# Nanobody mutations at a MoaD/ThiS family protein interface

The starting design is a 114-residue nanobody that sits against the strands and adjoining loops of a MoaD/ThiS family protein from an Elusimicrobiota bacterium.

Target: MNYTIECEVFGALQKKIKKNKFTLKIKEGTTYEQLLTKSLKFSPEHSRHLTIISNSKSVGDFSEKIPNKANIKVLMAIGGG

Starting design: QVQLQESGGGLVQAGGSLRLSCAASGSIDSNVLRGWYRQAPGKQREFVAISFRRGTAYAGSVKGRFTISRDNAKNTVYLQMNSLEPEDTAVYYCNVDYSSRDYWGQGTQVTVSA

Predicted starting complex, target first:
């Protein structure tokens, strides 16, 4: 079963993906880690330096499953936090 | 509900500076994404800057010139705009991503004359 999500990426991440905002189809049961590594093609090492906000809340555990129709924002972790 | 009030816009000559403010009403905590977007006439709204607890991000066209900051005690976010160019002319909107919704202010006009 395919879920549909909306993604927005910020800052330097835009160079890799060409669009800052887009819709993506994912399989039910896809985790945030899999979104980053499989769908968006970040290395696992890069993924450790990213912040995800899903439906207005930061995601602390990237092994969690993404809900259908999630609004997901991806940021580089920039010092000062 | 969250209500946002922008202020600080105006007319400024190229090379000048402005500081925008966005006060939020309601109970939102410091862990919410807050940002600035802008829209020039006839163009789509574009991202300018965001602040989230751990950091900031900027559009390439403003990086190095604009700085987003926040005062959590006043529930207010700021955009310091330096070295303004005529291409920065737009209505500036603040944004809060809260409770699974994006909230927007009414906007404040910034006009940069050559």

Numbering is sequential along each chain, with no antibody scheme. Binder L33, F47, I50 and F52 cover a largely hydrophobic patch around target F10, I53 and L75. Binder Y37 hydrogen-bonds to target E8, while CDR3 makes polar contacts with target N55, S56 and K73. All structures and binding effects here are predictions, and experiments might disagree.

## D97Y

D97, in CDR3, hydrogen-bonds to target S56 and forms a salt bridge with K73. Tyrosine brings a large predicted loss, and the candidate cannot be placed reliably. Lost charge, added bulk or both may be responsible.

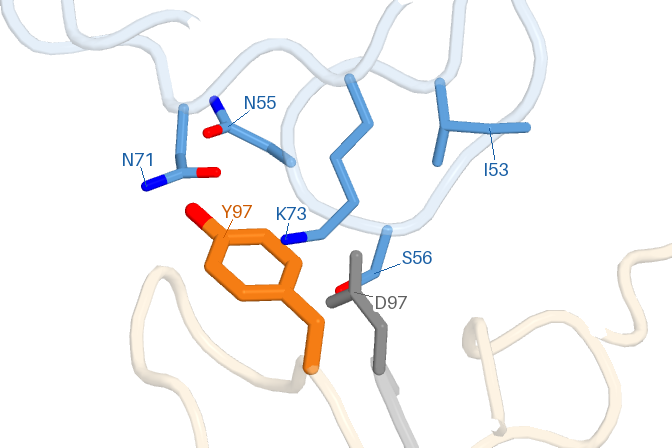
D97Y, with the old side chain gray, the new one orange, and target I53, N55, S56, N71 and K73 blue. Here and below, any dashes link polar atoms that lie close in one sampled model; the discussion ignores those that don't recur across predictions.

## G55I

G55, in CDR2, only grazes target I78. The isoleucine candidate is superior by the score and becomes the current lead. I55 rests against target T51, L75, M76 and A77, and binder L33 gains contact with target K73. The side chain probably extends the hydrophobic interface.

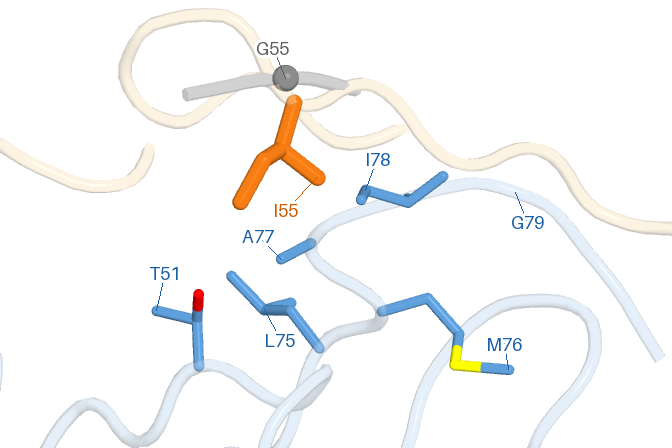
G55I beside target T51, L75, M76, A77 and I78.

## S100G

In CDR3, S100 hydrogen-bonds to the backbone of target N55 and, through its own backbone, to S56. Glycine scores about level and is not adopted. The S56 bond survives, while the N55 bond and binder L33's contact with target K73 disappear, suggesting that both are dispensable here.

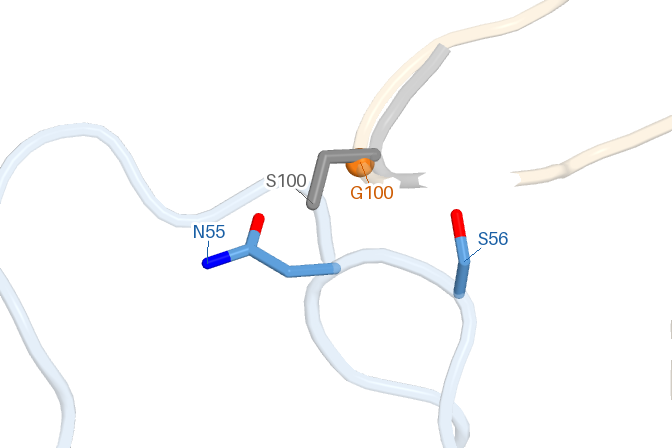
S100G beside target N55 and S56.

## V32N

V32, in CDR1, has no consistent target contact. Asparagine produces no clear predicted change, so the current lead stays. N32 merely brushes target S56, probably too lightly to matter.

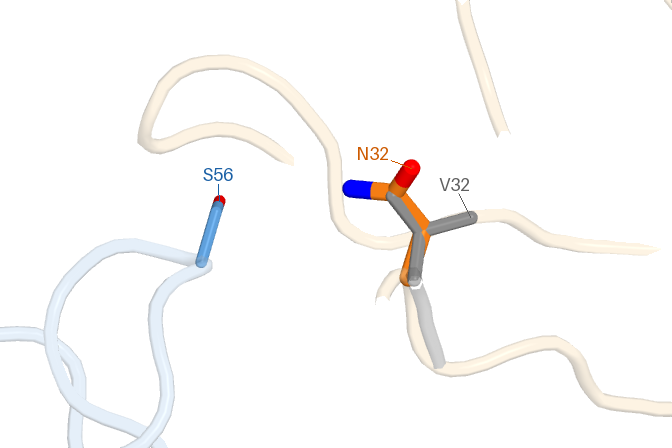
V32N near target S56.

## L33E

CDR1 residue L33 lies against target I53 and K73. With glutamate, the candidate is far inferior by the score and has no dependable pose. Burying a charge beside I53 likely costs more than pairing with K73 could return.

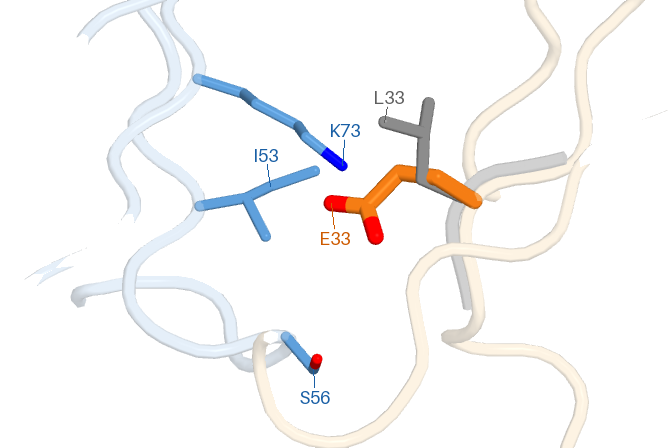
L33E laid onto the earlier design's pose, with target I53, S56 and K73.

## V32N+R34M+S100G

V32 and R34 in CDR1 lack steady target contacts, while S100 bonds to target N55 and S56. Together the mutations give a predicted gain, and all three carry forward. N32 brushes S56, G100 keeps only the S56 bond, and binder L33 loses target K73. Since V32N and S100G were each neutral alone, R34M or the combination may be responsible. M34 does not engage the target, so the contacts leave the gain unexplained.

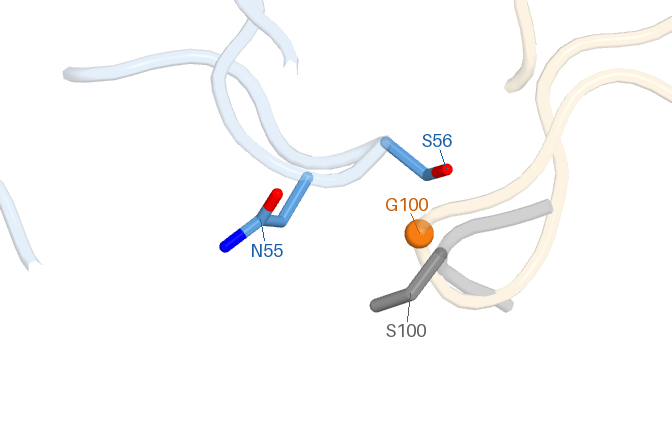
S100G, from the combined candidate, with target N55 and S56.

## A57D

A57, in CDR2, lightly touches target F10 and G11. Aspartate is superior by the score and joins the current lead. Its contacts remain faint but extend to target A12 and M76. Binder L33 picks up target F10 and K73, while binder I55 loses target L75. A small reseating of the interface may explain the benefit.

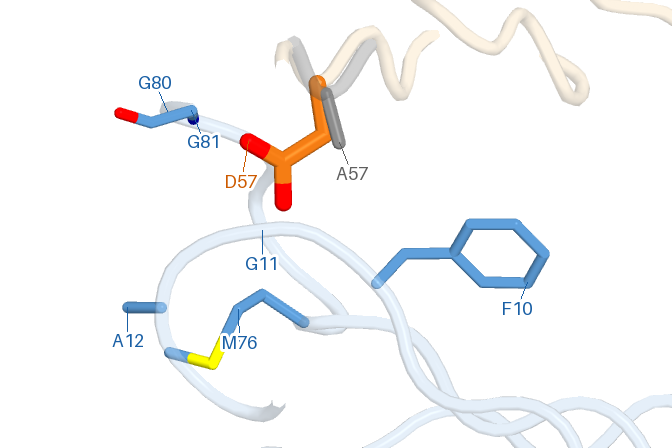
A57D near target F10, G11, A12 and M76.

## S99N

The backbone of CDR3 residue S99 hydrogen-bonds to target S56. Asparagine leaves the prediction essentially unchanged and is not kept. The bond persists, presumably because it does not depend on the side chain.

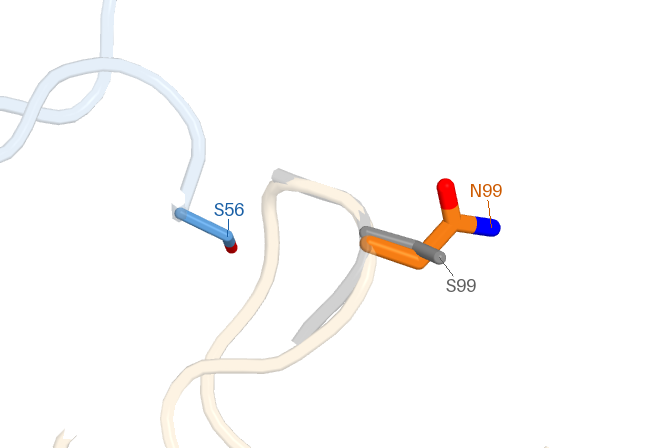
S99N beside target S56.

## N32Y+I55P+D102E

N32 brushes target S56, I55 contacts target T51 and A77, and CDR3 residue D102 forms a salt bridge with target K73. The predicted loss is large, with no reliable placement. Proline could distort CDR2, tyrosine could crowd the interface, or glutamate could misalign the bridge, but these effects cannot be separated.

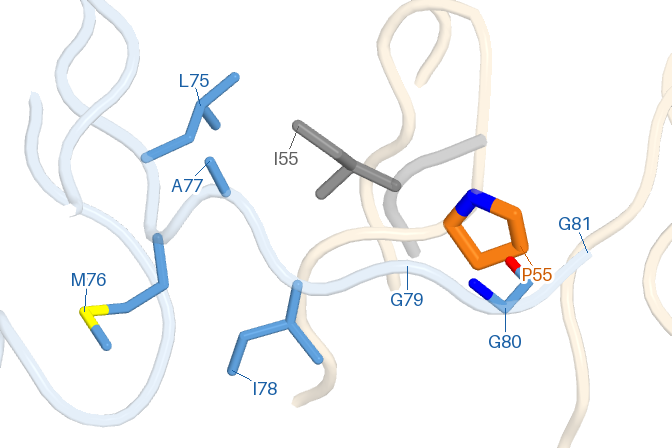
I55P beside the target segment from L75 to G81.

## Y98H

Y98, in CDR3, makes a backbone hydrogen bond to target S56. The histidine candidate roughly ties with the current lead, which is retained. H98 makes the same bond, so the ring's identity seems to matter little.

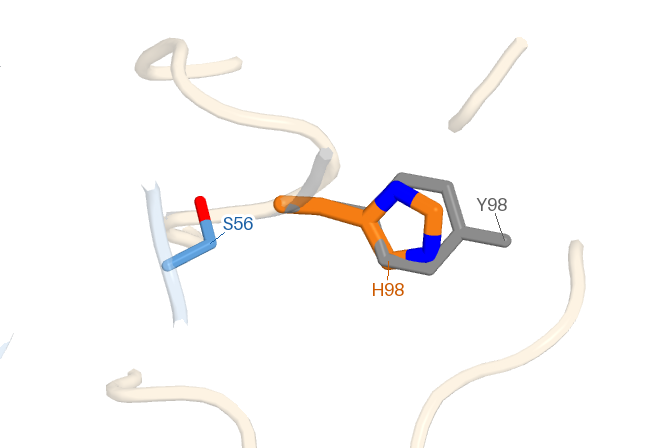
Y98H beside target S56.

## D102W

Binder D102 pairs with the positive charge of target K73. Tryptophan here is inferior by the score. W102 hydrogen-bonds to target E8 and leans on F10 and K73, while binder Y37 loses its packing against E8. The new contacts apparently fail to make up for that and the missing salt bridge.

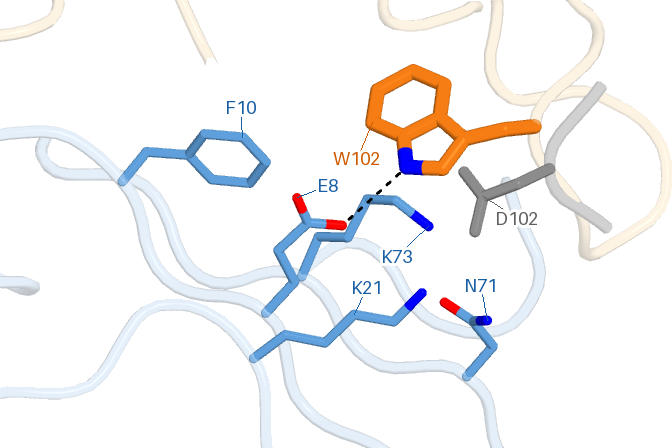
D102W among target E8, F10, K21, N71 and K73.

## Y98F+G100R+D102Y

Y98 and G100 bond to target S56 through their backbones, and D102 pairs with target K73. A large predicted loss follows, and no trustworthy pose emerges. Removing an acid while adding arginine near K73 is a plausible cause, although no mutation is isolated.

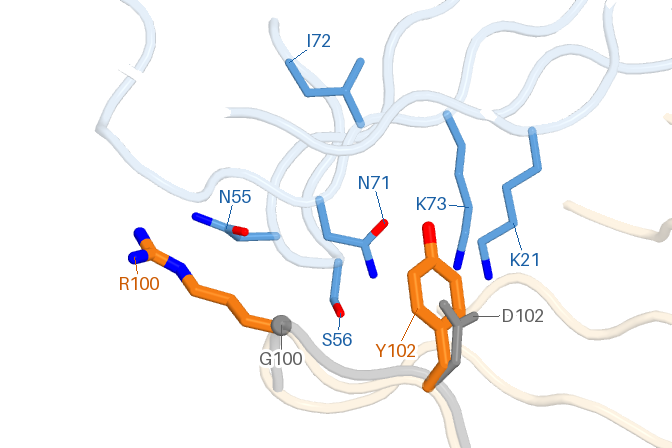
D102Y and G100R laid onto the earlier design's pose, near target N55, S56, N71 and K73.

## R53G+D57E+S99R

R53 in CDR2 hydrogen-bonds to target S58, D57 skims target F10, G11, A12 and M76, and S99's backbone bonds to target S56. By the score, this candidate is inferior. G53 loses the S58 bond, E57 contacts M76 and bonds to its backbone, and R99 keeps the S56 bond. Binder L33 trades target F10 for L75. Losing R53 may outweigh the added contacts, but any of the mutations could contribute.

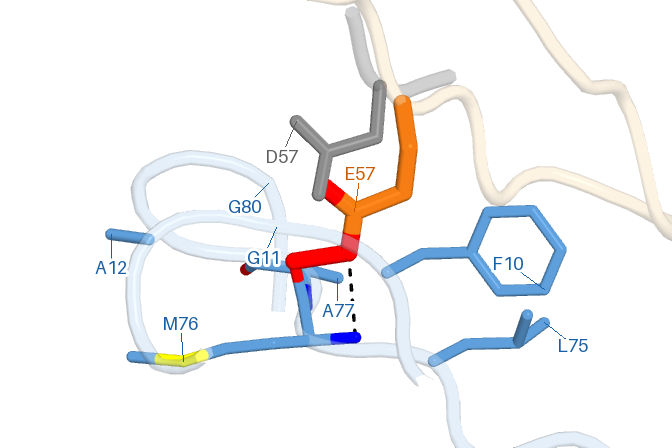
D57E near target F10, G11, A12, L75 and M76.

## F52M

The ring of CDR2 residue F52 spans target T51, I53, S58 and L75. Methionine gives a predicted loss. It retains only I53, suggesting that a slender, flexible chain cannot cover this broad patch.

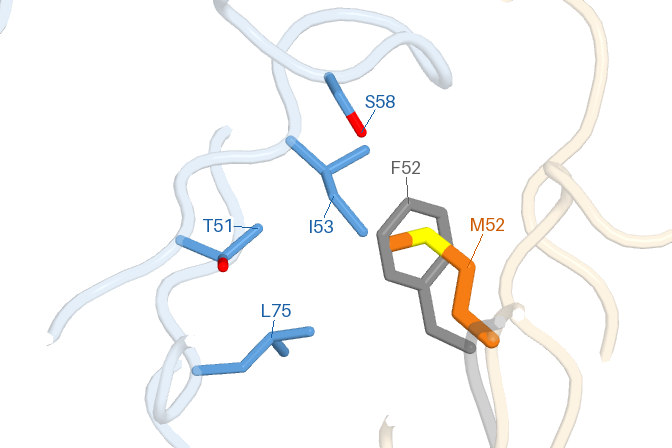
F52M with target T51, I53, S58 and L75.

## I50Y

I50, in CDR2, sits against target F10 and L75. Tyrosine scores as inferior to the current lead. Y50 keeps those partners, but binder L33 and Y37 lose their packing against target K73 and E8, respectively. The larger ring may nudge the surfaces apart.

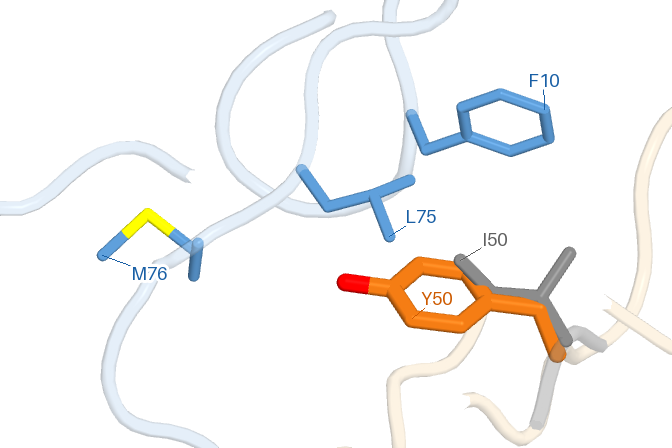
I50Y with target F10, L75 and M76.

## I55Y

Binder I55 now contacts target T51 and A77. Replacing it with tyrosine results in a predicted loss. Y55 lies on target L75 instead, and binder D57 gains a bond to the backbone of target G11. However, binder I50 loses L75 and binder F52 loses T51, so the ring seems to disturb its neighbours' packing.

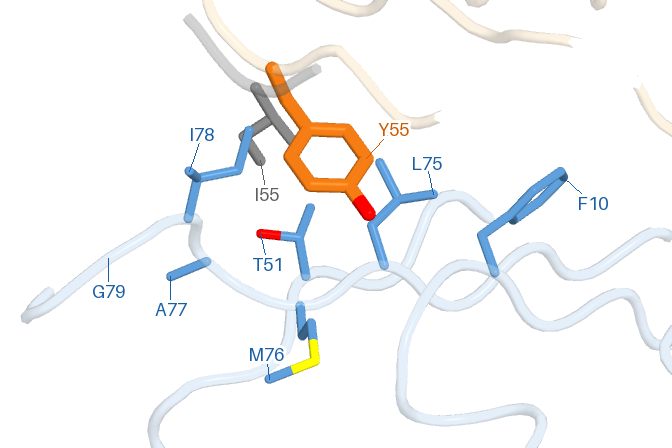
I55Y among target F10, T51, L75, M76 and A77.

## Final design: V32N+R34M+G55I+A57D+S100G

The best design overall is far superior to the start by the score, and its interface is predicted with moderate confidence.

Final sequence: QVQLQESGGGLVQAGGSLRLSCAASGSIDSNNLMGWYRQAPGKQREFVAISFRRITDYAGSVKGRFTISRDNAKNTVYLQMNSLEPEDTAVYYCNVDYSGRDYWGQGTQVTVSA

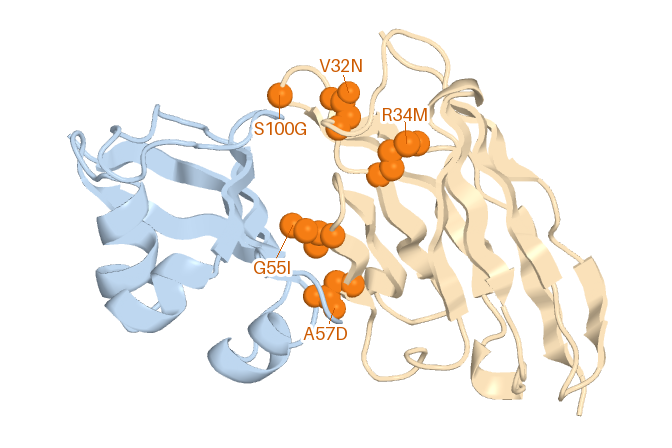
The final complex, with the target pale blue, the binder pale orange and side chains that differ from the start as orange spheres.

## What this target wants

The predictions favor closely fitted hydrophobic side chains over target F10, T51, I53, L75 and A77: leucine at binder position 33, phenylalanine at 47 and 52, and isoleucine at 50 and 55. They also favor binder D97 and D102 facing target K73, and aspartate over alanine at 57. Binder Y37 and R53 hydrogen-bond to target E8 and S58, though neither they nor F47 are tested individually. Binder positions 98 to 100 hold target S56 through their backbones and tolerate the single mutations tried.

The predictions argue against a negative charge at binder position 33, aromatic replacements for the acids at 97 and 102, methionine at 52, and tyrosine at 50 or 55. New contacts do not appear to pay when they displace established packing or a salt bridge.